The target was a HEAT repeat domain-containing protein from Chloroflexota.

Target sequence: MNTFLEMLQEGDLRSDGQADEVAEIVLEHPDLFGDLFAGLWEPDAVIRAHTAHALEKVSRHQPQLMAGRLPQLVTVARGDEVPMVRWHLAMILANLVVLREQTELIWISLLELLADQSVYVRCWSITGLTVIGKAYLDQREEIIRRLEPLCEDPSKAVNNRASKAVETLRNDSALIPKGWLKGQSP

Starting binder sequence: DEELIDFDEDDDEFSEAWEELAAFIGSYDGEAEIILRRVRRRIPVGADDDTLRRLWEEEASEVGLDDYDEDDVEFFVAFVMDVVEAYRARRQ

Here is the predicted structure of the unmutated complex.
């Protein structure tokens, strides 16, 4: 039985419910991580969204807990019908760059998400690719080339973030904006 | 007197768009969500980026959450402007 199902079910897609409390419990008791992670496959969209929220908070502080789960995370990021699930997974993938493991899988996934219907997914994919491009010089020019079309995105949120990302990647001394990444820097 | 946007007036589409924006901001930064809810009440129909920036900075200062740098404020303003522009387009 999943320890967290009742807590993750609390609320709706317009609220965080008890997802922050679940994240705090897992950070204190990492052996419960698997119970949380299983929530990504629940049929209830509220449970999946709150699970993704809690996992994102966990990934800010203990990204290593997800090191062995990257293919499953990519599957959810690609396939879940709920934008709230997908945008949290994009945020998680950006936070996992710090591990410097399976970075190509992260990179490919975020490139696919640049075409997502959700403005929020596209924005976080830009962030994750910027983190990779700052950390990996070999990938930087390709990432710039893939972000440039988004400078013309009809969303102001997307086109502003893409423009800032390209500017940041072209300037070796520029830092990623402070508020873009709440996780650990690579 | 400038007319303010009423996101709840007669058209649930904009209430839903605003709630999605608030959910996204809150999942990322709960303090920014507090500011966003306060700004929501003060947005003129004709708001531009400078107006939204001023409102954000005023409301952030009012609640003691004014530690955002210029890039972060521009980030939040861009999301709000997406919703504001959609609202204006429907009223034409």

All structures and binding outcomes described here are computational predictions, and none was measured.

## Candidate 1

With Glu19Asp, Leu65Ala and Phe75Met, the binder was predicted to bind more tightly than the starting design and became the template. Met75, on its fourth helix, kept the packing against target Arg161 and also reached Gly179. Asp19 still lay against target Arg14, while loop position 65 stayed outside the interface. Elsewhere, binder Phe24 gained target Met91 and binder Asp49 formed a salt bridge with target Lys156. No single substitution could be credited.

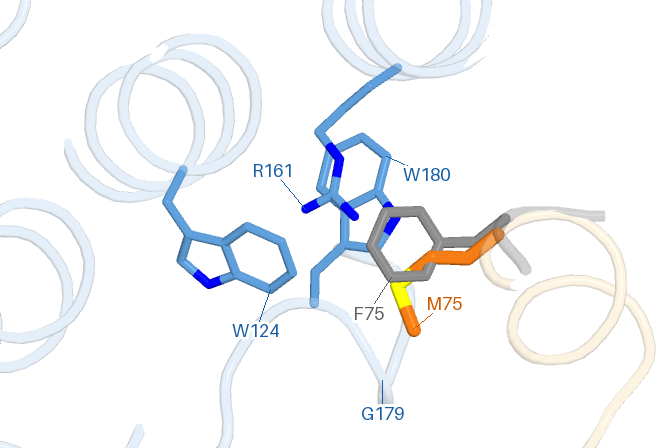
Phe75Met near target Arg161 and Gly179, with the old side chain gray, the new one orange and target residues blue. Dashes in these pictures mark polar contacts in a single prediction; the text follows the consensus of the predictions, so the two can differ.

## Candidate 2

Glu16Asp, Asp71Asn, Asp82Glu and Glu85Tyr made a much poorer predicted binder. Neutral Asn71 gave up the salt bridge to target Lys164, a plausible cost that a new bridge from Asp16 to target Arg14 evidently did not offset. Glu82 preserved the hydrogen bonds to target Ser155 and the Lys156 backbone, and Tyr85 found no stable partner. The template was unchanged.

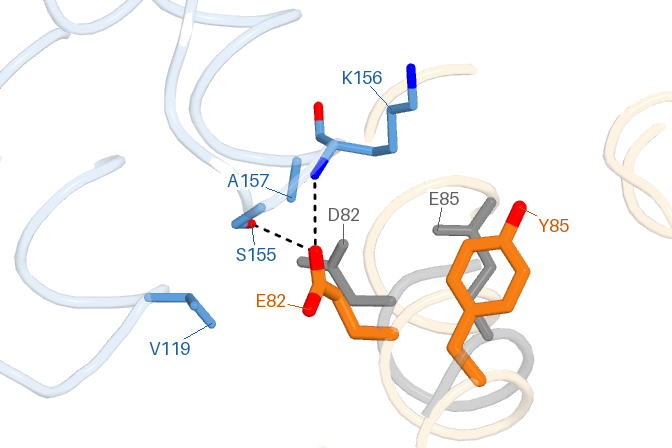
Asp82Glu and Glu85Tyr beside target Ser155, Lys156 and Ala157.

## Candidate 3

The combination of Ala23Asp, Phe24Glu and Thr51Glu was predicted to be severely damaging and was dropped. Phe24, on the binder's first helix, had nestled against target Trp87, Met91, Tyr120 and Trp124. The binder now docked differently, with Glu24 touching Tyr120 and hydrogen bonding to target Ser118. A charge probably suited that hydrophobic patch badly. Position 23 also lost target Arg14, while position 51 remained uninvolved.

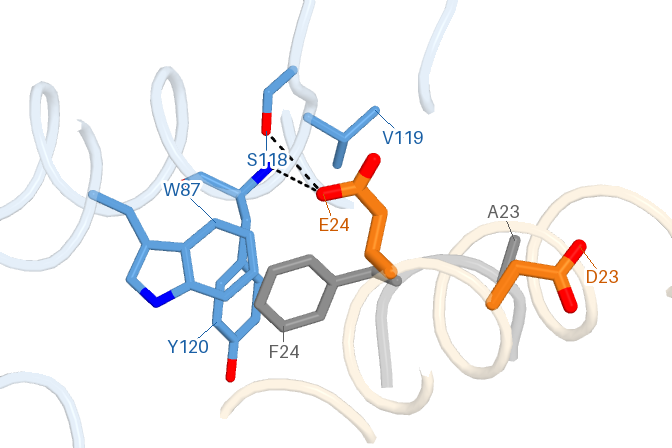
Phe24Glu and Ala23Asp near target Trp87, Ser118 and Tyr120, with the old binder laid onto the new pose.

## Candidate 4

Carrying Asp19Ser, Phe24Leu, Ser27Glu and Tyr28His, this candidate was predicted to bind far more weakly and was discarded. It had no reliable docked arrangement, so only the old contacts could be read. Besides Asp19 and Phe24, it replaced Ser27, which had hydrogen bonded to target His88, and Tyr28, which had packed against target Met91, Trp124 and Lys182. Altering so much of the first helix's binding face may have left it without an anchor.

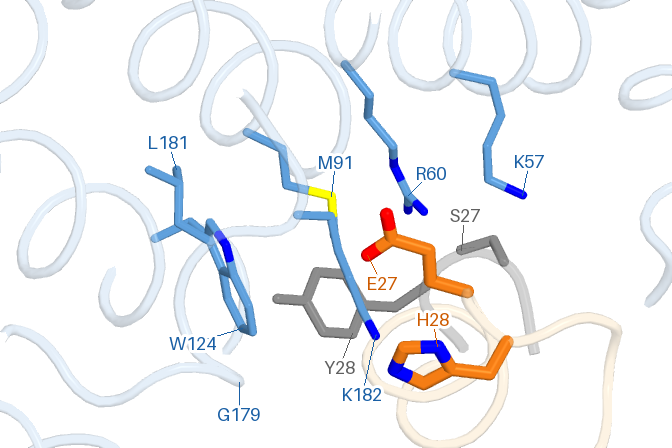
Ser27Glu and Tyr28His near target Arg60, Met91 and Trp124, with the variant laid onto the template's pose.

## Candidate 5

Together, Tyr28Phe, Asp72Glu, Met75Phe and Phe79Leu were predicted to be advantageous, giving a new template. Phe28 lost the tyrosine's hydrogen bonds to the target's Gly179 and Trp180 backbone but stayed against Trp124 and Lys182. The longer Glu72 traded a hydrogen bond to Gly179 for a salt bridge with target Lys178. The restored Phe75 spread across target Cys123, Ala157, Asn160 and Arg161, while Leu79 kept only Tyr120 and Ala157. The smaller leucine may have made room for that ring, though the four effects could not be separated.

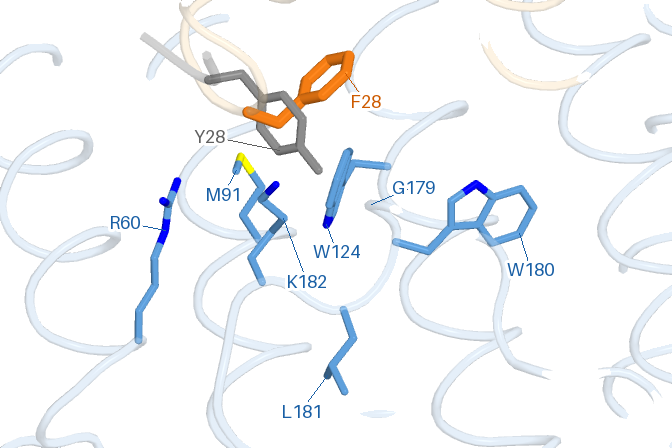
Tyr28Phe among target Trp124, Gly179, Trp180 and Lys182.

## Candidate 6

Predicted binding was essentially unchanged by Asp12Glu, Glu33Arg and Glu57Leu, so the template stayed. None of these binder positions had held a lasting target contact. Arg33, on the second helix, now formed a salt bridge with target Asp16, while binder Phe24 lost target Cys123. The new charge pair was perhaps too exposed to water to add much.

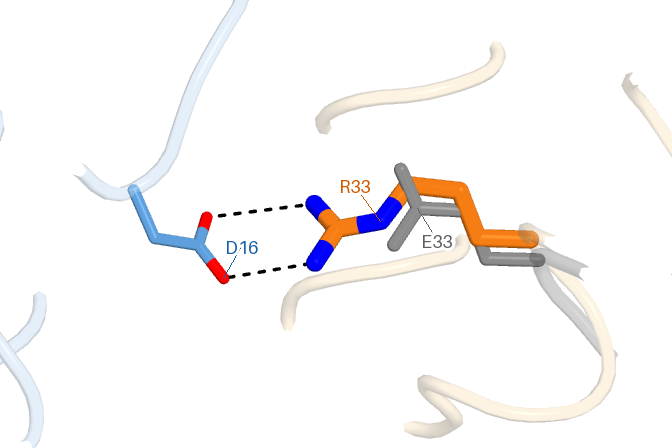
Glu33Arg and target Asp16.

## Candidate 7

Glu16Asp, Glu33Arg and Val63Ile were predicted to be tolerated, without displacing the template. The shorter acid at binder position 16 kept the salt bridge to target Arg14, and Ile63 stayed clear of the target. Arg33 again paired with target Asp16, and again no net benefit followed.

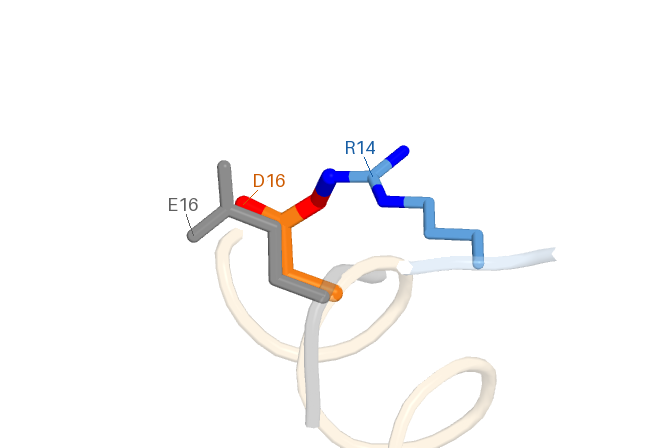
Glu16Asp and target Arg14.

## Candidate 8

A far poorer predicted binder came from Asp19Tyr, Leu21Trp, Phe24Val and Met81Glu, and it was set aside. The binder shifted on the target. Tyr19 exchanged the salt bridge with target Arg14 for packing on Leu13, Trp21 lost target Tyr120, and Val24 retained only Tyr120 from the aromatic patch. Binder Ser27 lost its hydrogen bonds too. A new bridge from Glu81 to target Lys156 apparently could not compensate for the dislodged first helix.

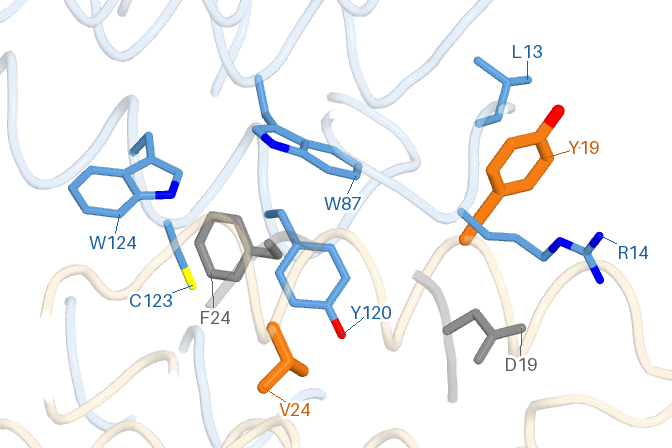
Phe24Val and Asp19Tyr with target Leu13, Arg14, Trp87, Tyr120 and Trp124.

## Candidate 9

With Phe24Leu, Asp71Ile and Phe75Leu, binding was predicted to be much weaker, and the template was retained. No dependable complex emerged. The substitutions removed the rings that had met target Cys123 and its neighbours from both contacting helices, along with the acid paired with target Lys164. Their combined loss was a plausible cause, but the share of each was unknown.

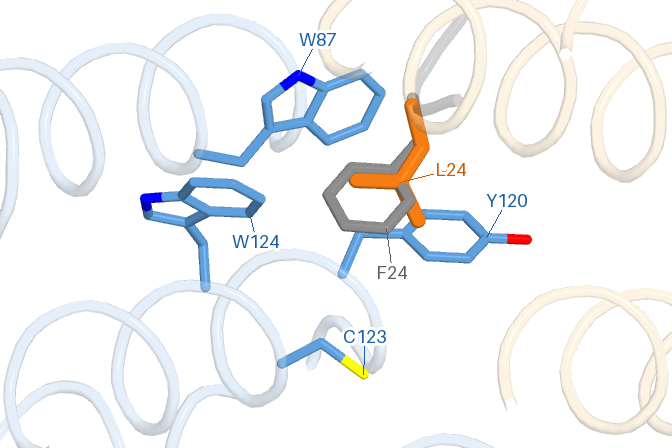
Phe24Leu near target Trp87, Tyr120, Cys123 and Trp124, with the variant laid onto the template's pose.

## Candidate 10

Glu20Phe, Phe24Tyr, Arg37Thr and Asp82Gly were predicted to be highly damaging and went no further. The binder's placement was again too uncertain to interpret. In the template, Glu20 and Phe24 had packed against target Trp87 and Tyr120, whereas Arg37 only grazed the target. Asp82 had hydrogen bonded to target Ser155 and the backbone of Lys156 and Ala157. Glycine could offer no such side-chain bonds and may also have loosened the fourth helix.

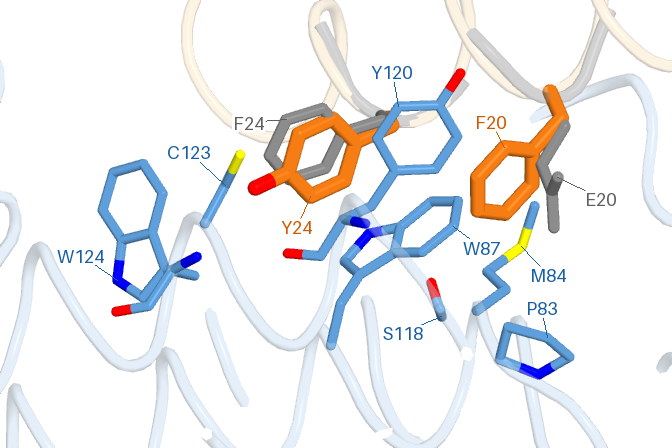
Phe24Tyr and Glu20Phe near target Trp87, Tyr120 and Trp124, with the variant laid onto the template's pose.

## Candidate 11

The candidate bearing Glu16Arg, Phe28Tyr, Leu79Met and Glu85Gln was predicted to bind more weakly and was not kept. Arg16 lost the salt bridge to target Arg14, and Gln85 lost the one to Lys156. Met79 no longer touched target Tyr120, while Tyr28 added packing on Gly179. Thinner packing around Tyr120, together with the missing charge pairs, may have explained the decline.

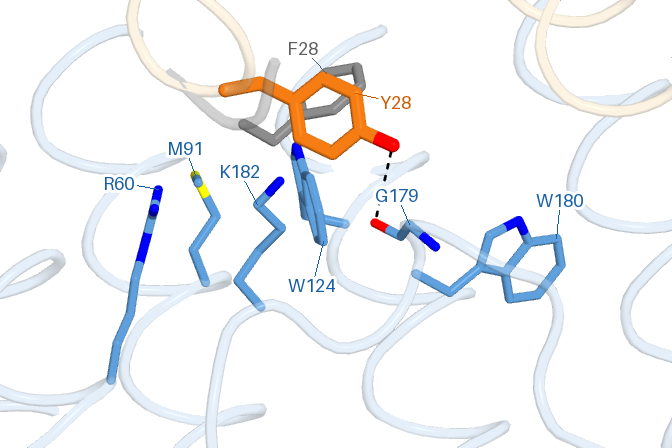
Phe28Tyr near target Trp124, Gly179 and Lys182.

## Candidate 12

Glu16Trp, Ala17Leu, Phe24Val and Glu85Tyr left predicted binding about level, and the template stood. Unlike in candidate 8, Val24 held target Trp87, Tyr120 and Trp124, missing only Cys123, so a ring was not indispensable here. Trp16 and Tyr85 gave up salt bridges but packed against their former partners, target Arg14 and Lys156, with Trp16 also reaching Leu13. That packing may have compensated. Leu17 made no lasting contact.

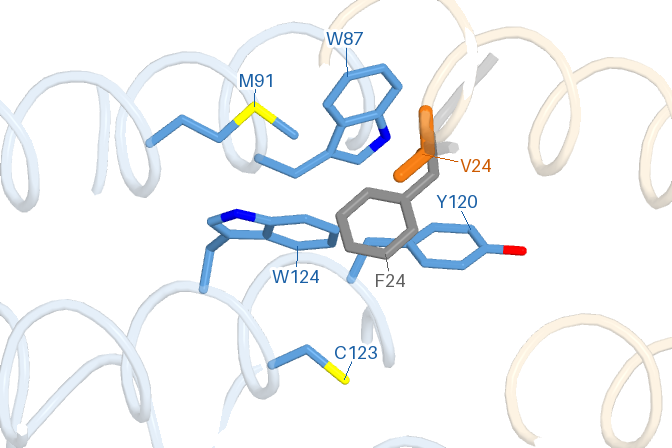
Phe24Val against target Trp87, Tyr120 and Trp124.

## Candidate 13

Ser27Asn, Asp82Gly and Glu85Asp were predicted to weaken binding sharply, and were abandoned. Asn27 remained against target His88 and Met91, with different hydrogen bonds. Gly82 and Asp85, however, lost all hold on the target's Ser155 to Ala157 stretch, and binder Glu72 parted from target Lys178. Since position 85 had already tolerated losing its salt bridge, the missing Asp82 was the likelier cause.

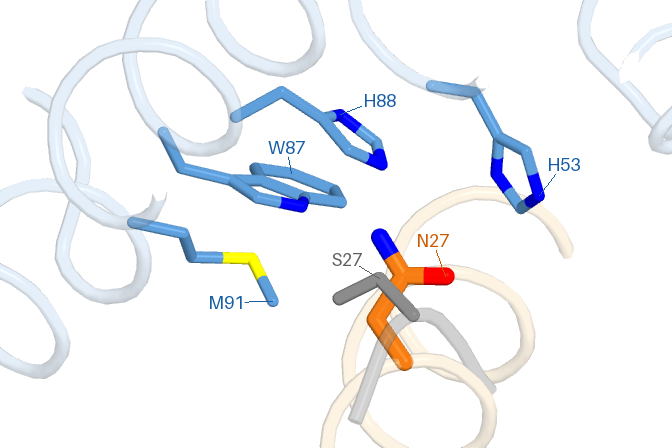
Ser27Asn near target Trp87, His88 and Met91.

## Candidate 14

Introducing Leu21Ala, Phe28Tyr, Asp71Ala and Val83Glu gave a much poorer predicted binder, which was rejected. Ala21 scarcely reached target Tyr120, binder Glu20 slipped off Trp87 and Tyr120, and Ala71 could not form the salt bridge with target Lys164. These losses seemingly outweighed new hydrogen bonds from Tyr28 to the target's Gly179 backbone and from Glu83 to Tyr120.

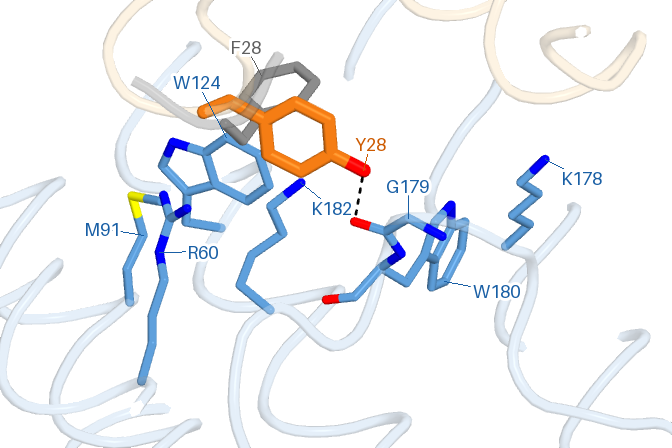
Phe28Tyr near target Arg60, Trp124, Gly179 and Lys182.

## Candidate 15

Glu16Asp, Arg37Gln and Glu62Arg made no clear difference to predicted binding, and the template remained. Asp16 preserved the salt bridge to target Arg14. Gln37 lost only a glancing contact with that arginine, and position 62, on the third helix, stayed away from the target.

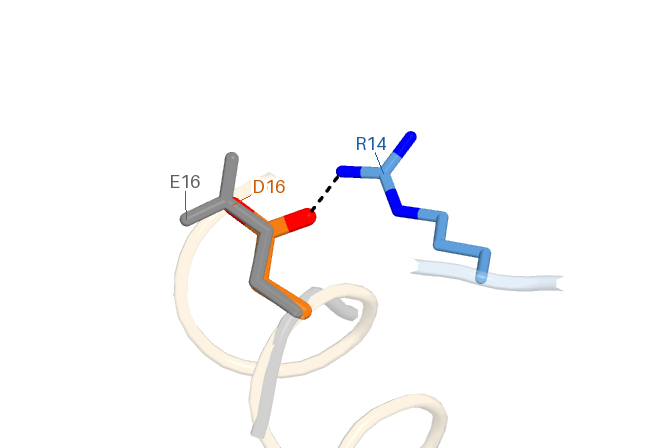
Glu16Asp beside target Arg14.

## What the predictions favored

Candidate 5 was the best design overall, with a confidently modelled interface and tighter predicted binding than the start. It carried Glu19Asp, Tyr28Phe, Leu65Ala, Asp72Glu and Phe79Leu, with Phe75 restored.

Final binder sequence: DEELIDFDEDDDEFSEAWDELAAFIGSFDGEAEIILRRVRRRIPVGADDDTLRRLWEEEASEVGADDYDEDEVEFFVALVMDVVEAYRARRQ

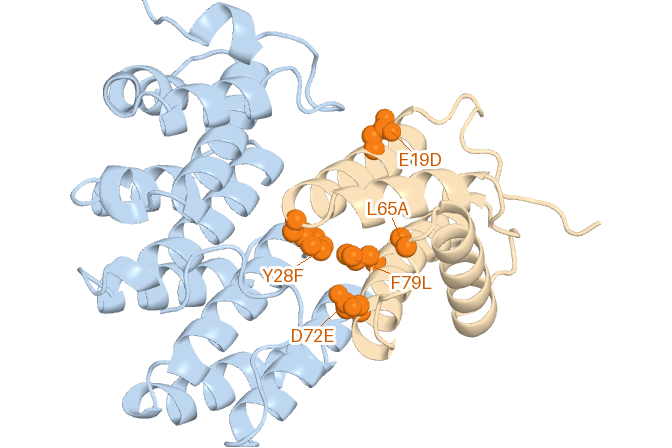
The final complex, with the target pale blue, the binder pale orange and side chains differing from the start as orange spheres.

The predictions favored hydrophobic side chains from the binder's first and fourth helices over target Trp87, Tyr120, Cys123, Trp124 and Ala157. Leu21, Phe24, Phe28, Phe75 and Leu79 supplied them, with Glu20 packing alongside and the small, polar Ser27 beside target His88. Valine could serve at position 24 in one setting, but every other candidate altering that residue fared much worse.

Around this core, the preference was for acids facing the target's basic residues: Asp19 at Arg14, Asp71 at Lys164 and Glu72 at Lys178. Asp82 added hydrogen bonds to target Ser155 and the adjoining backbone. Every candidate replacing Asp71 or Asp82 was a far poorer predicted binder, although always with other substitutions present. Binder positions 16 and 85 were more forgiving, and changes away from the interface offered no evident gain on their own.

The predictions argued against a charge at position 24, glycine at 82, neutralizing 71, or any combination that pulled the first helix off target Trp87 and Tyr120.